Engineer: Our target is an anti-sigma factor antagonist from Actinoplanes, and the binder is a nanobody. Residues are numbered sequentially along each chain. Here is the target chain: MRIDTHLVNDGVIRLAVSGELDLGTADLLTDAVGEVLTTARPAEVIIDLAGLSLCDSTGVDALLRARADAAAQAVQLTVINPRGIVRRVLDLTGTLDRLTGVPALL
And here is the starting nanobody: QVQLQESGGGLVQAGGSLRLSCVASGRTERIALNVWFRQAPGKERKFVAAIYETALIYAESVKGRFTISRDNAKNTVHLQMNSLKPEDTAVYYCHSVDDDFETGYWGKGTQVTVSS

Computed backbone of the complex, before any changes:
């Protein structure tokens, strides 16, 4: 699995994820998000799944953990471009709307 | 056209185990995703587990207790259900989705009843 970091504009970081998100790679995602949160301190993180070809239950948990970690620092984290089997997995687990929607920051 | 037939349902005491099977027949070569759903009386049908290639996906309520597997030589998908609870009582449905991720087929369901 590969993660490419892009500065979209001031305060917005996009992580482009490609390959497979599973037990062997889930920590790469959560670690990358944690690093961005501590070093860049953005207002928003976007996880772009357009290049992701596979996601299992551990992968779904990693996405939810990343969103929770961001929310704990008042950072909005959204997922974009889940496609094919990845989109179906998020739909089956009931996480698609939660991950692709804007979280309520209070 | 695909036909799905579930088997292995029944009555079991809480803490027990059951193994469900779903045999696919017809034009099975395009099946990519296999899913188990369940529907309790008066409730909506809910996702239980899915298998796609090496990916295993589980509903939170069954993680660690249920295991999905596939035997491609027999066109059969299994659901091993351990540590069963009364809230697992439902009709269990086998579902297949073709490699277009749109075309799908349903079995008729098998009843699982877990007594306390």
How does that design sit on the target?

Analyst: All of this is computed: a structure prediction model supplies both the poses and the effects, and nobody has measured binding. In the model, the nanobody covers target residues L54 to S57, D61, and a stretch from G84 to T93. From CDR1, binder L33 lies against target I85 and R88, and binder V35 against target L92. Framework residues F37 and F47 also meet L92, with F47 reaching T93. In CDR2, binder Y52 touches target L54 and I85, A55 touches L54 and D56, and I57 touches D56 and V89. The backbones of binder L56 and Y58 both hydrogen-bond to target S57. Binder K63 forms a salt bridge with target D61, though binder E60 puts a like charge near that same residue. From CDR3, binder F101 covers target G84 and I85.

Engineer: The first candidate carries Y52->T. What is at stake there?

Analyst: The tyrosine's contacts with target L54 and I85. The candidate is far less likely to bind, by the model, so the parent sequence stays. T52 keeps I85 but loses L54, and binder A55 lets go of L54 too. Threonine is probably too small to cover both residues.

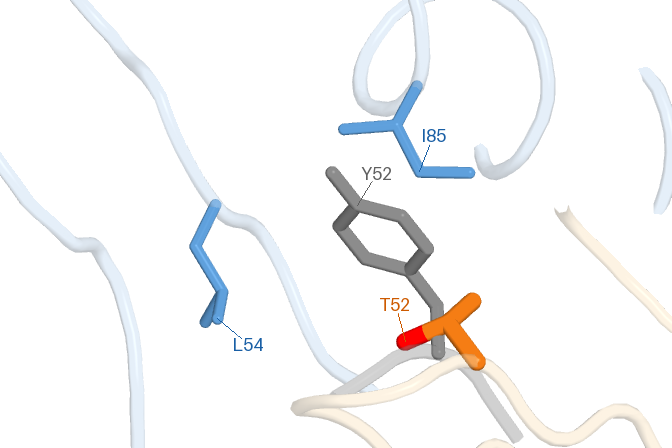
Y52->T in the binder, with the old side chain gray, the new one orange, and target L54 and I85 blue. These views use one predicted model apiece and draw its polar contacts as dashes; a bond that most other predictions lack is treated as absent in the text.

Engineer: What about Y52->M, which is long and greasy but not aromatic?

Analyst: It replaces the same tyrosine, with the same two target contacts. Predicted binding is much weaker, and the parent sequence is unchanged. The model cannot settle on a placement for M52. A flexible chain may be a poor stand-in for a rigid ring here.

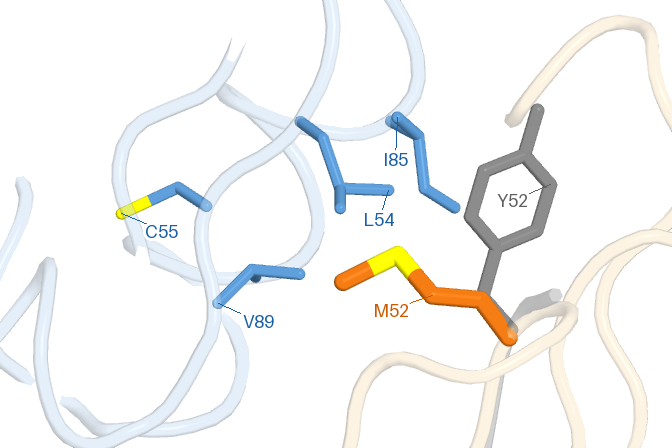
Y52->M in the binder, shown with target L54, C55, I85 and V89.

Engineer: And Y52->V, a compact, branched side chain?

Analyst: Again the tyrosine's hold on target L54 and I85 is in play. The candidate scores far below the parent sequence, which is retained. V52 still meets I85 but not L54. Valine is greasy enough, so its short reach is the likelier problem.

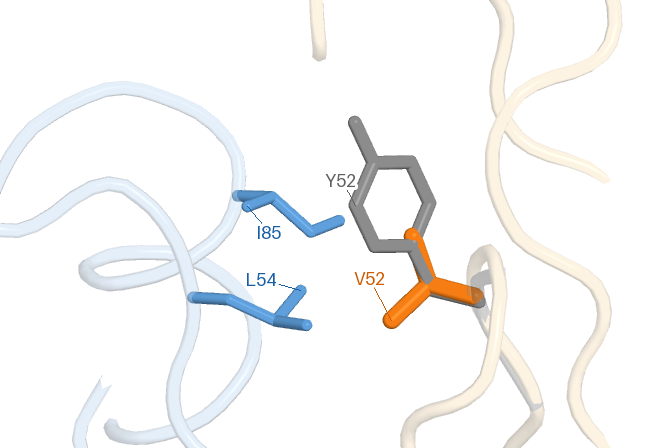
Y52->V in the binder, shown with target L54 and I85.

Engineer: Next is Y52->G, which removes the side chain altogether.

Analyst: That takes away everything the ring offers target L54 and I85. By the model, this candidate is far less likely to bind, and the parent sequence stands. G52 has no lasting contact. Nearby, binder A55 loses target L54 and D56, and the L56 hydrogen bond to S57 disappears. New touches from binder I57, V97 and F101 do not make up for it. Glycine probably leaves a gap and a looser loop.

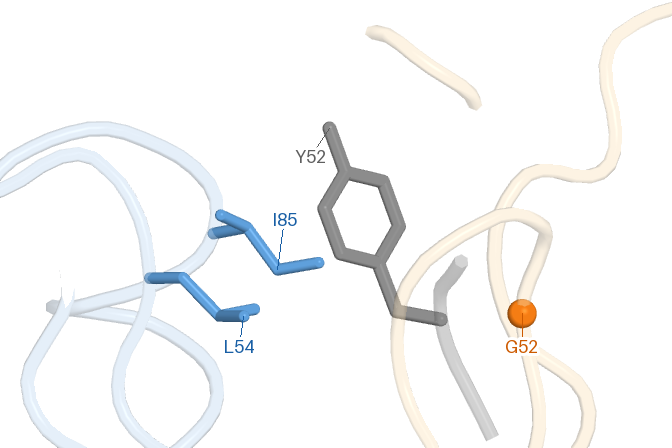
Y52->G in the binder, shown with target L54 and I85.

Engineer: Now two substitutions together: L33->D and A55->D. What do the old residues touch?

Analyst: L33 lies on target I85 and R88, and A55 on target L54 and D56. With both changed, predicted binding is far weaker, so the parent sequence is kept. Neither aspartate finds a dependable position. D55 would bring negative charge towards target D56, and D33 gives up a greasy surface beside I85. Either could be to blame, and the pair cannot separate them.

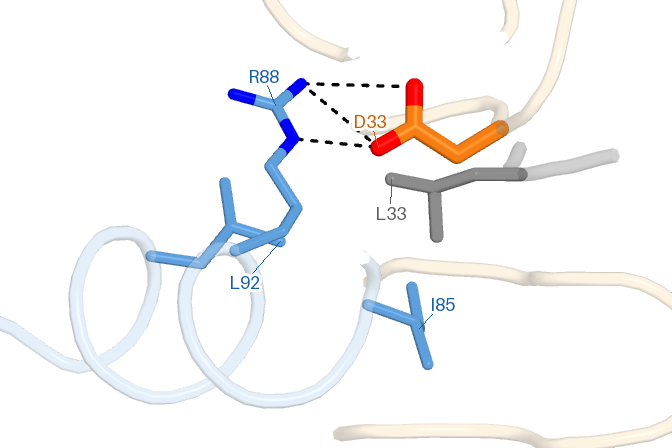
L33->D in the binder, shown with target I85, R88 and L92.

Engineer: Then L33->N with Y52->L: one polar swap, one greasy one.

Analyst: Both old residues touch target I85; L33 also meets R88, and Y52 meets L54. The candidate scores below the parent sequence, which carries on. N33 makes no stable contact. L52 reaches I85 and R88 but not L54, and while binder E53 picks up I85, F101 drops G84. Losing greasy contact at 33 and the ring at 52 may both matter.

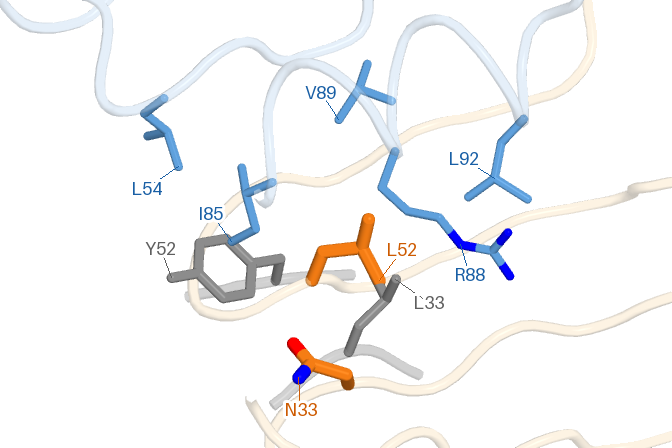
L33->N and Y52->L in the binder, shown with target L54, I85, R88, V89 and L92.

Engineer: The next candidate pairs E53->R in CDR2 with D99->E in CDR3.

Analyst: E53 only grazes target L54, and D99 has no steady partner. This candidate is more likely to bind, by the model, so it becomes the parent sequence, with R53 and E99 carried forward. Yet neither new residue shows a steady target contact. The contacts don't explain the gain, and the pair doesn't show which substitution brings it.

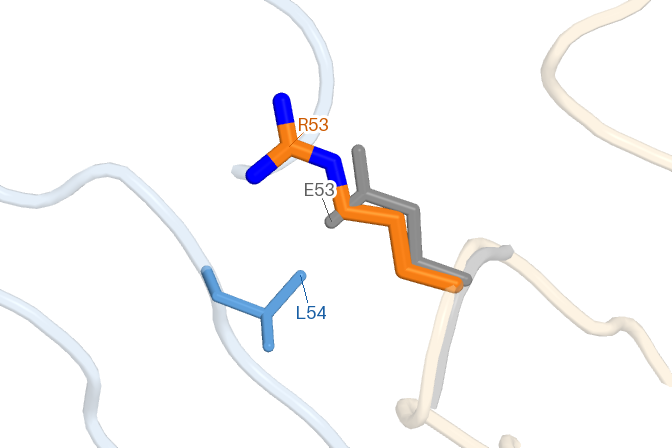
E53->R in the binder, shown with target L54.

Engineer: On that new parent, Y52->F comes with H95->Y. How much changes?

Analyst: Y52 touches target L54 and I85, while H95 hydrogen-bonds to target R88. Predicted binding is weaker, and the parent sequence remains. F52 keeps both of the tyrosine's contacts, but Y95 merely brushes R88. Binder R53 gains a salt bridge with target E20, without rescuing the score. The lost hydrogen bond is a plausible cause, though the missing hydroxyl at 52 could contribute.

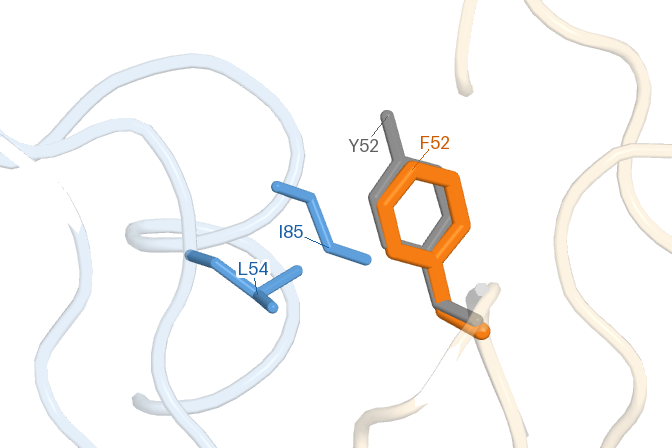
Y52->F in the binder, shown with target L54 and I85.

Engineer: Next, I57->V together with Y58->R.

Analyst: I57 rests against target D56 and V89, and Y58 offers its backbone to S57. The pair scores below the parent sequence, which is not replaced. All those contacts survive, so the contact list gives no direct answer. Valine is slightly smaller and arginine swaps an aromatic ring for a charge; either might cost something.

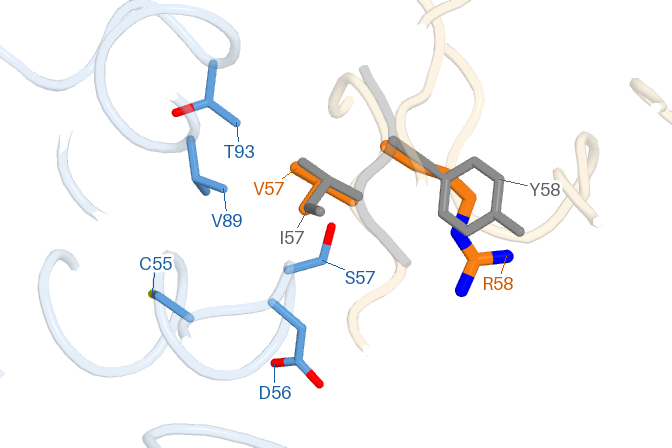
I57->V and Y58->R in the binder, shown with target C55, D56, S57, V89 and T93.

Engineer: A single substitution now, V97->E in CDR3. What does the valine do?

Analyst: Very little: it skims target R88. With glutamate there, predicted binding is stronger, and E97 joins the parent sequence. It forms a salt bridge with R88, and binder F101 now lies against R88 as well. The H95 hydrogen bond to R88 is lost. Opposite charges probably make better use of this arginine than valine could.

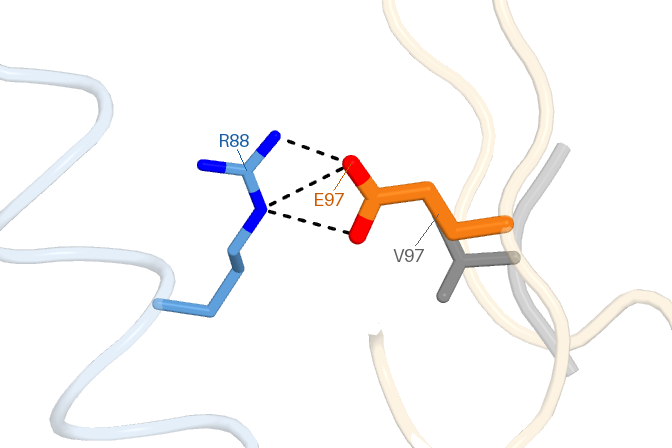
V97->E in the binder, shown with target R88.

Engineer: So E97 is now in place. The next candidate has Y52->R and Y58->K, two positive charges.

Analyst: They replace the ring on target L54 and I85, and a residue bonded to S57 through its backbone. By the model, the candidate is far less likely to bind, leaving the parent sequence as it was. R52 keeps only I85, and binder A55 loses D56. K58 retains the backbone bond. A charged chain probably suits the greasy L54 and I85 poorly, though K58 may share the blame.

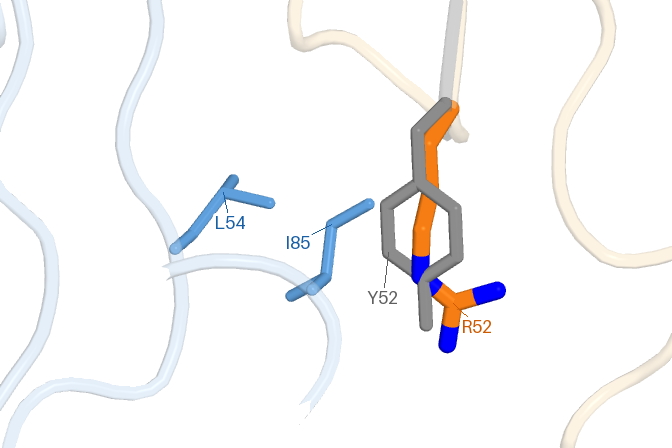
Y52->R in the binder, shown with target L54 and I85.

Engineer: What happens with A55->H and Y58->N?

Analyst: The small A55 sits against target L54 and D56, with Y58's backbone on S57. Predicted binding falls a long way, and the parent sequence holds. H55 keeps L54 but loses D56, while N58 preserves the backbone bond. Histidine may simply be too bulky for that spot, but the effect of N58 is not isolated.

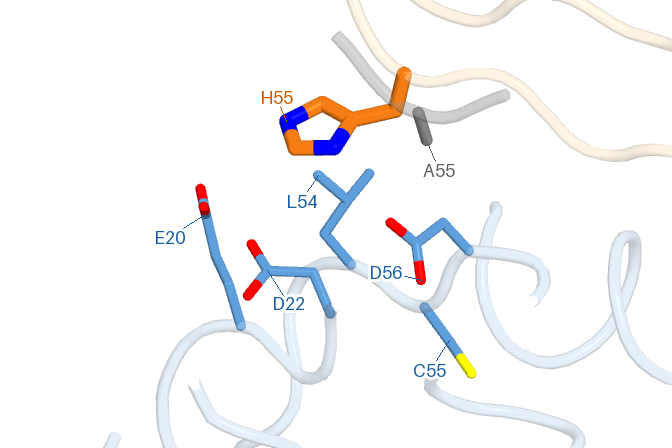
A55->H in the binder, shown with target E20, D22, L54, C55 and D56.

Engineer: Next come Y52->I and F101->R, which remove two aromatic rings.

Analyst: Y52 covers target L54 and I85; F101 covers G84, I85 and, since E97 arrived, R88. The candidate scores far below the parent sequence, which stays in use. I52 meets only I85. R101 touches G84 and hydrogen-bonds to its backbone, but gives up I85 and R88. One new hydrogen bond seems poor payment for two lost rings, and arginine also brings positive charge near R88.

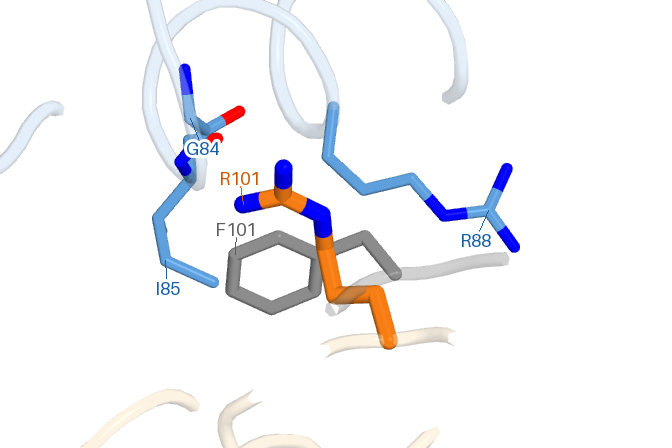
F101->R in the binder, shown with target G84, I85 and R88.

Engineer: Then Y58->R, with E97->S in CDR3.

Analyst: Y58 has its backbone bond to target S57, and E97 its salt bridge with R88. This version is less likely to bind, by the model, so the parent sequence keeps both residues. R58 still makes the backbone bond, but S97 has no steady contact. The missing salt bridge is a reasonable explanation, with R58 a possible contributor.

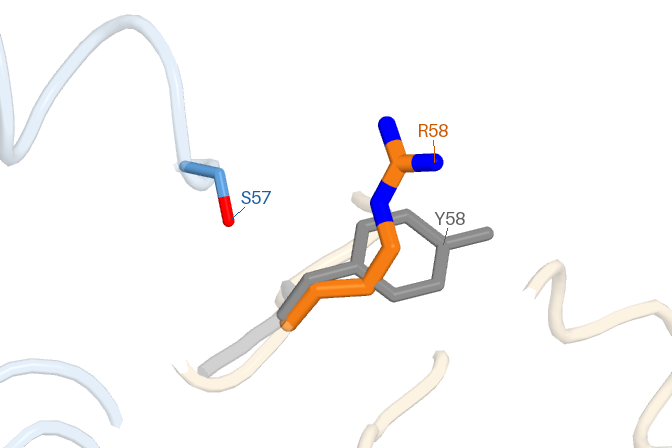
Y58->R in the binder, shown with target S57.

Engineer: A55->H returns, this time with Y58->K. Does the old picture still apply?

Analyst: Yes: A55 lies on target L54 and D56, and Y58 bonds to S57 through its backbone. Predicted binding is again much weaker, and the parent sequence persists. H55 holds only L54. K58 keeps its backbone bond, but the one from L56 to S57 is gone, as is I57's contact with D56. Histidine's bulk may be disturbing the loop, though the two substitutions remain tangled.

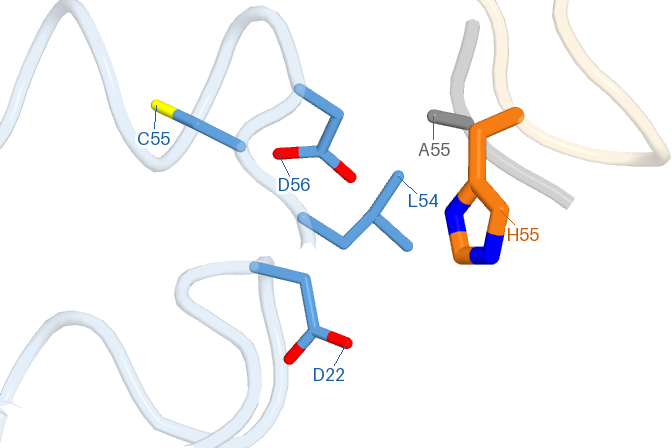
A55->H in the binder, shown with target D22, L54, C55 and D56.

Engineer: Now something gentler in size: A50->S and A55->S.

Analyst: A50 just reaches target L92, and A55 meets L54 and D56. Even so, the candidate scores far below the parent sequence, which is kept. S50 behaves like the alanine. S55 retains both contacts and adds a hydrogen bond to the backbone of target C55, while binder I57 gains S57. The contacts don't account for the drop; a cost of burying polar groups is only a possibility.

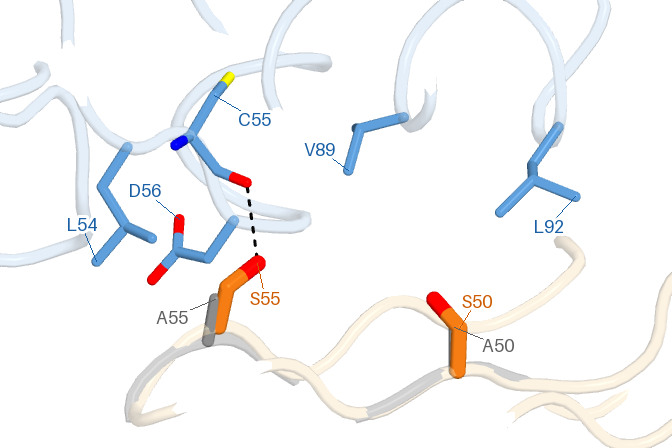
A50->S and A55->S in the binder, shown with target L54, C55, D56, V89 and L92.

Engineer: R53->E restores the original residue at 53, alongside D98->E. What follows?

Analyst: Neither R53 nor D98 has a steady target contact. The candidate scores level with the parent sequence, so nothing is carried forward. E53 grazes L54 again, and E98 touches nothing consistently. Both side chains probably lie at the margin of the interface, though opposing effects could also cancel.

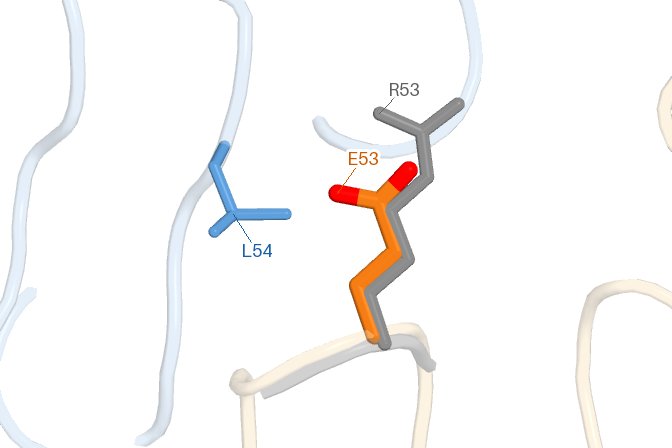
R53->E in the binder, shown with target L54.

Engineer: Two larger rings next: Y52->W and Y58->W.

Analyst: The old pair supplies the contacts with target L54 and I85 and the backbone bond to S57. Predicted binding is essentially unchanged, and the parent sequence is retained. W52 keeps L54 and I85; W58 keeps the backbone bond and adds side-chain contact with S57. Another broad aromatic ring appears able to do the tyrosine's job at 52.

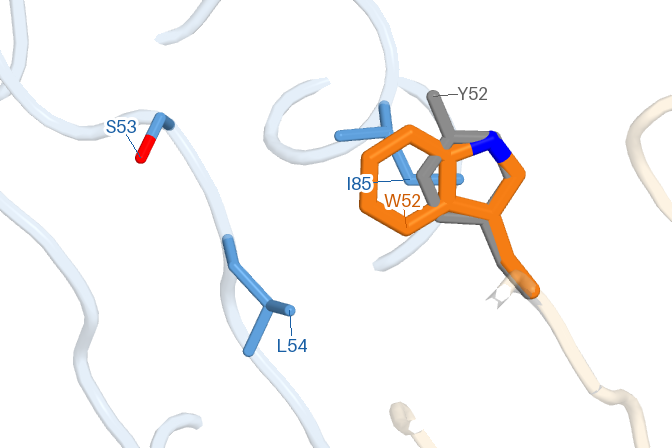
Y52->W in the binder, shown with target S53, L54 and I85.

Engineer: And Y52->L on its own?

Analyst: Once more the tyrosine's grip on target L54 and I85 is at issue. The candidate is far less likely to bind, by the model, so the parent sequence stands. L52 touches I85 and R88 but misses L54. Binder L33 gains L92 as F37 loses it. Leucine is greasy, but probably lacks the ring's breadth.

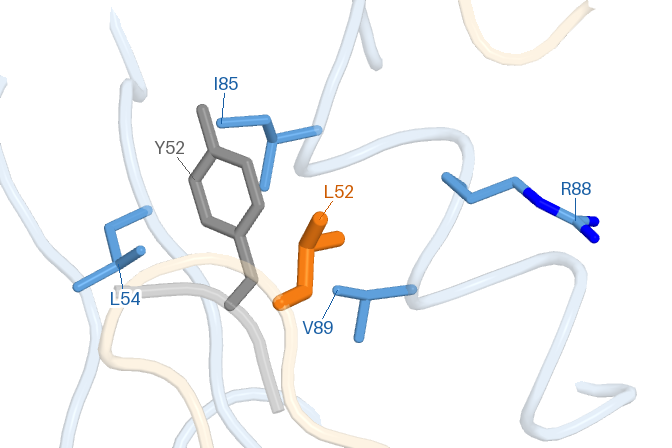
Y52->L in the binder, shown with target L54, I85, R88 and V89.

Engineer: Which design comes out on top?

Analyst: The parent sequence with E53->R, D99->E and V97->E. It scores far above the starting design, and its modelled interface is confident. The overall best: QVQLQESGGGLVQAGGSLRLSCVASGRTERIALNVWFRQAPGKERKFVAAIYRTALIYAESVKGRFTISRDNAKNTVHLQMNSLKPEDTAVYYCHSEDEDFETGYWGKGTQVTVSS

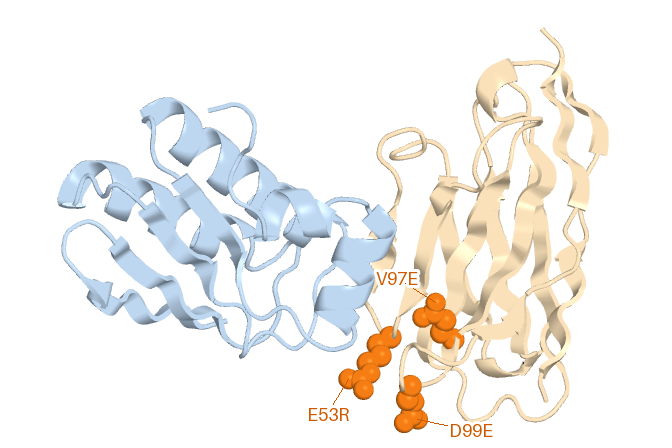
The whole final complex, with the target pale blue, the binder pale orange, and the side chains that differ from the start as orange spheres.

Engineer: So what does this target want from a binder?

Analyst: The predictions favor a broad aromatic ring at 52, spanning target L54 and I85. Tyrosine serves, and tryptophan holds level when paired with W58. Phenylalanine keeps the contacts, but its weaker result comes with H95->Y. Small, flexible or merely greasy replacements fall short, and arginine fares no better in its pair.

At 97, they favor a negative charge to meet target R88; that gain comes from a single substitution. At 33, leucine suits I85 and R88, while both polar replacements sit in weaker pairs. At 55, small alanine is the safest choice: aspartate, histidine and serine all appear in much weaker pairs, so size alone is not the rule. At 101, phenylalanine is favored over arginine, again with a partner change clouding the evidence.

Position 58 bonds to S57 through its backbone whichever side chain is tried, yet arginine, lysine and asparagine occur only in weaker pairs, so an aromatic looks prudent. I57 also has only paired evidence in its favor. V35, F37 and F47 against L92, and K63 with D61, look useful but are never substituted. Positions 53, 98 and 99 lack steady contacts, so their preferences remain open. Above all, avoid trading the ring at 52 for something smaller, or putting charge where the target offers a greasy surface.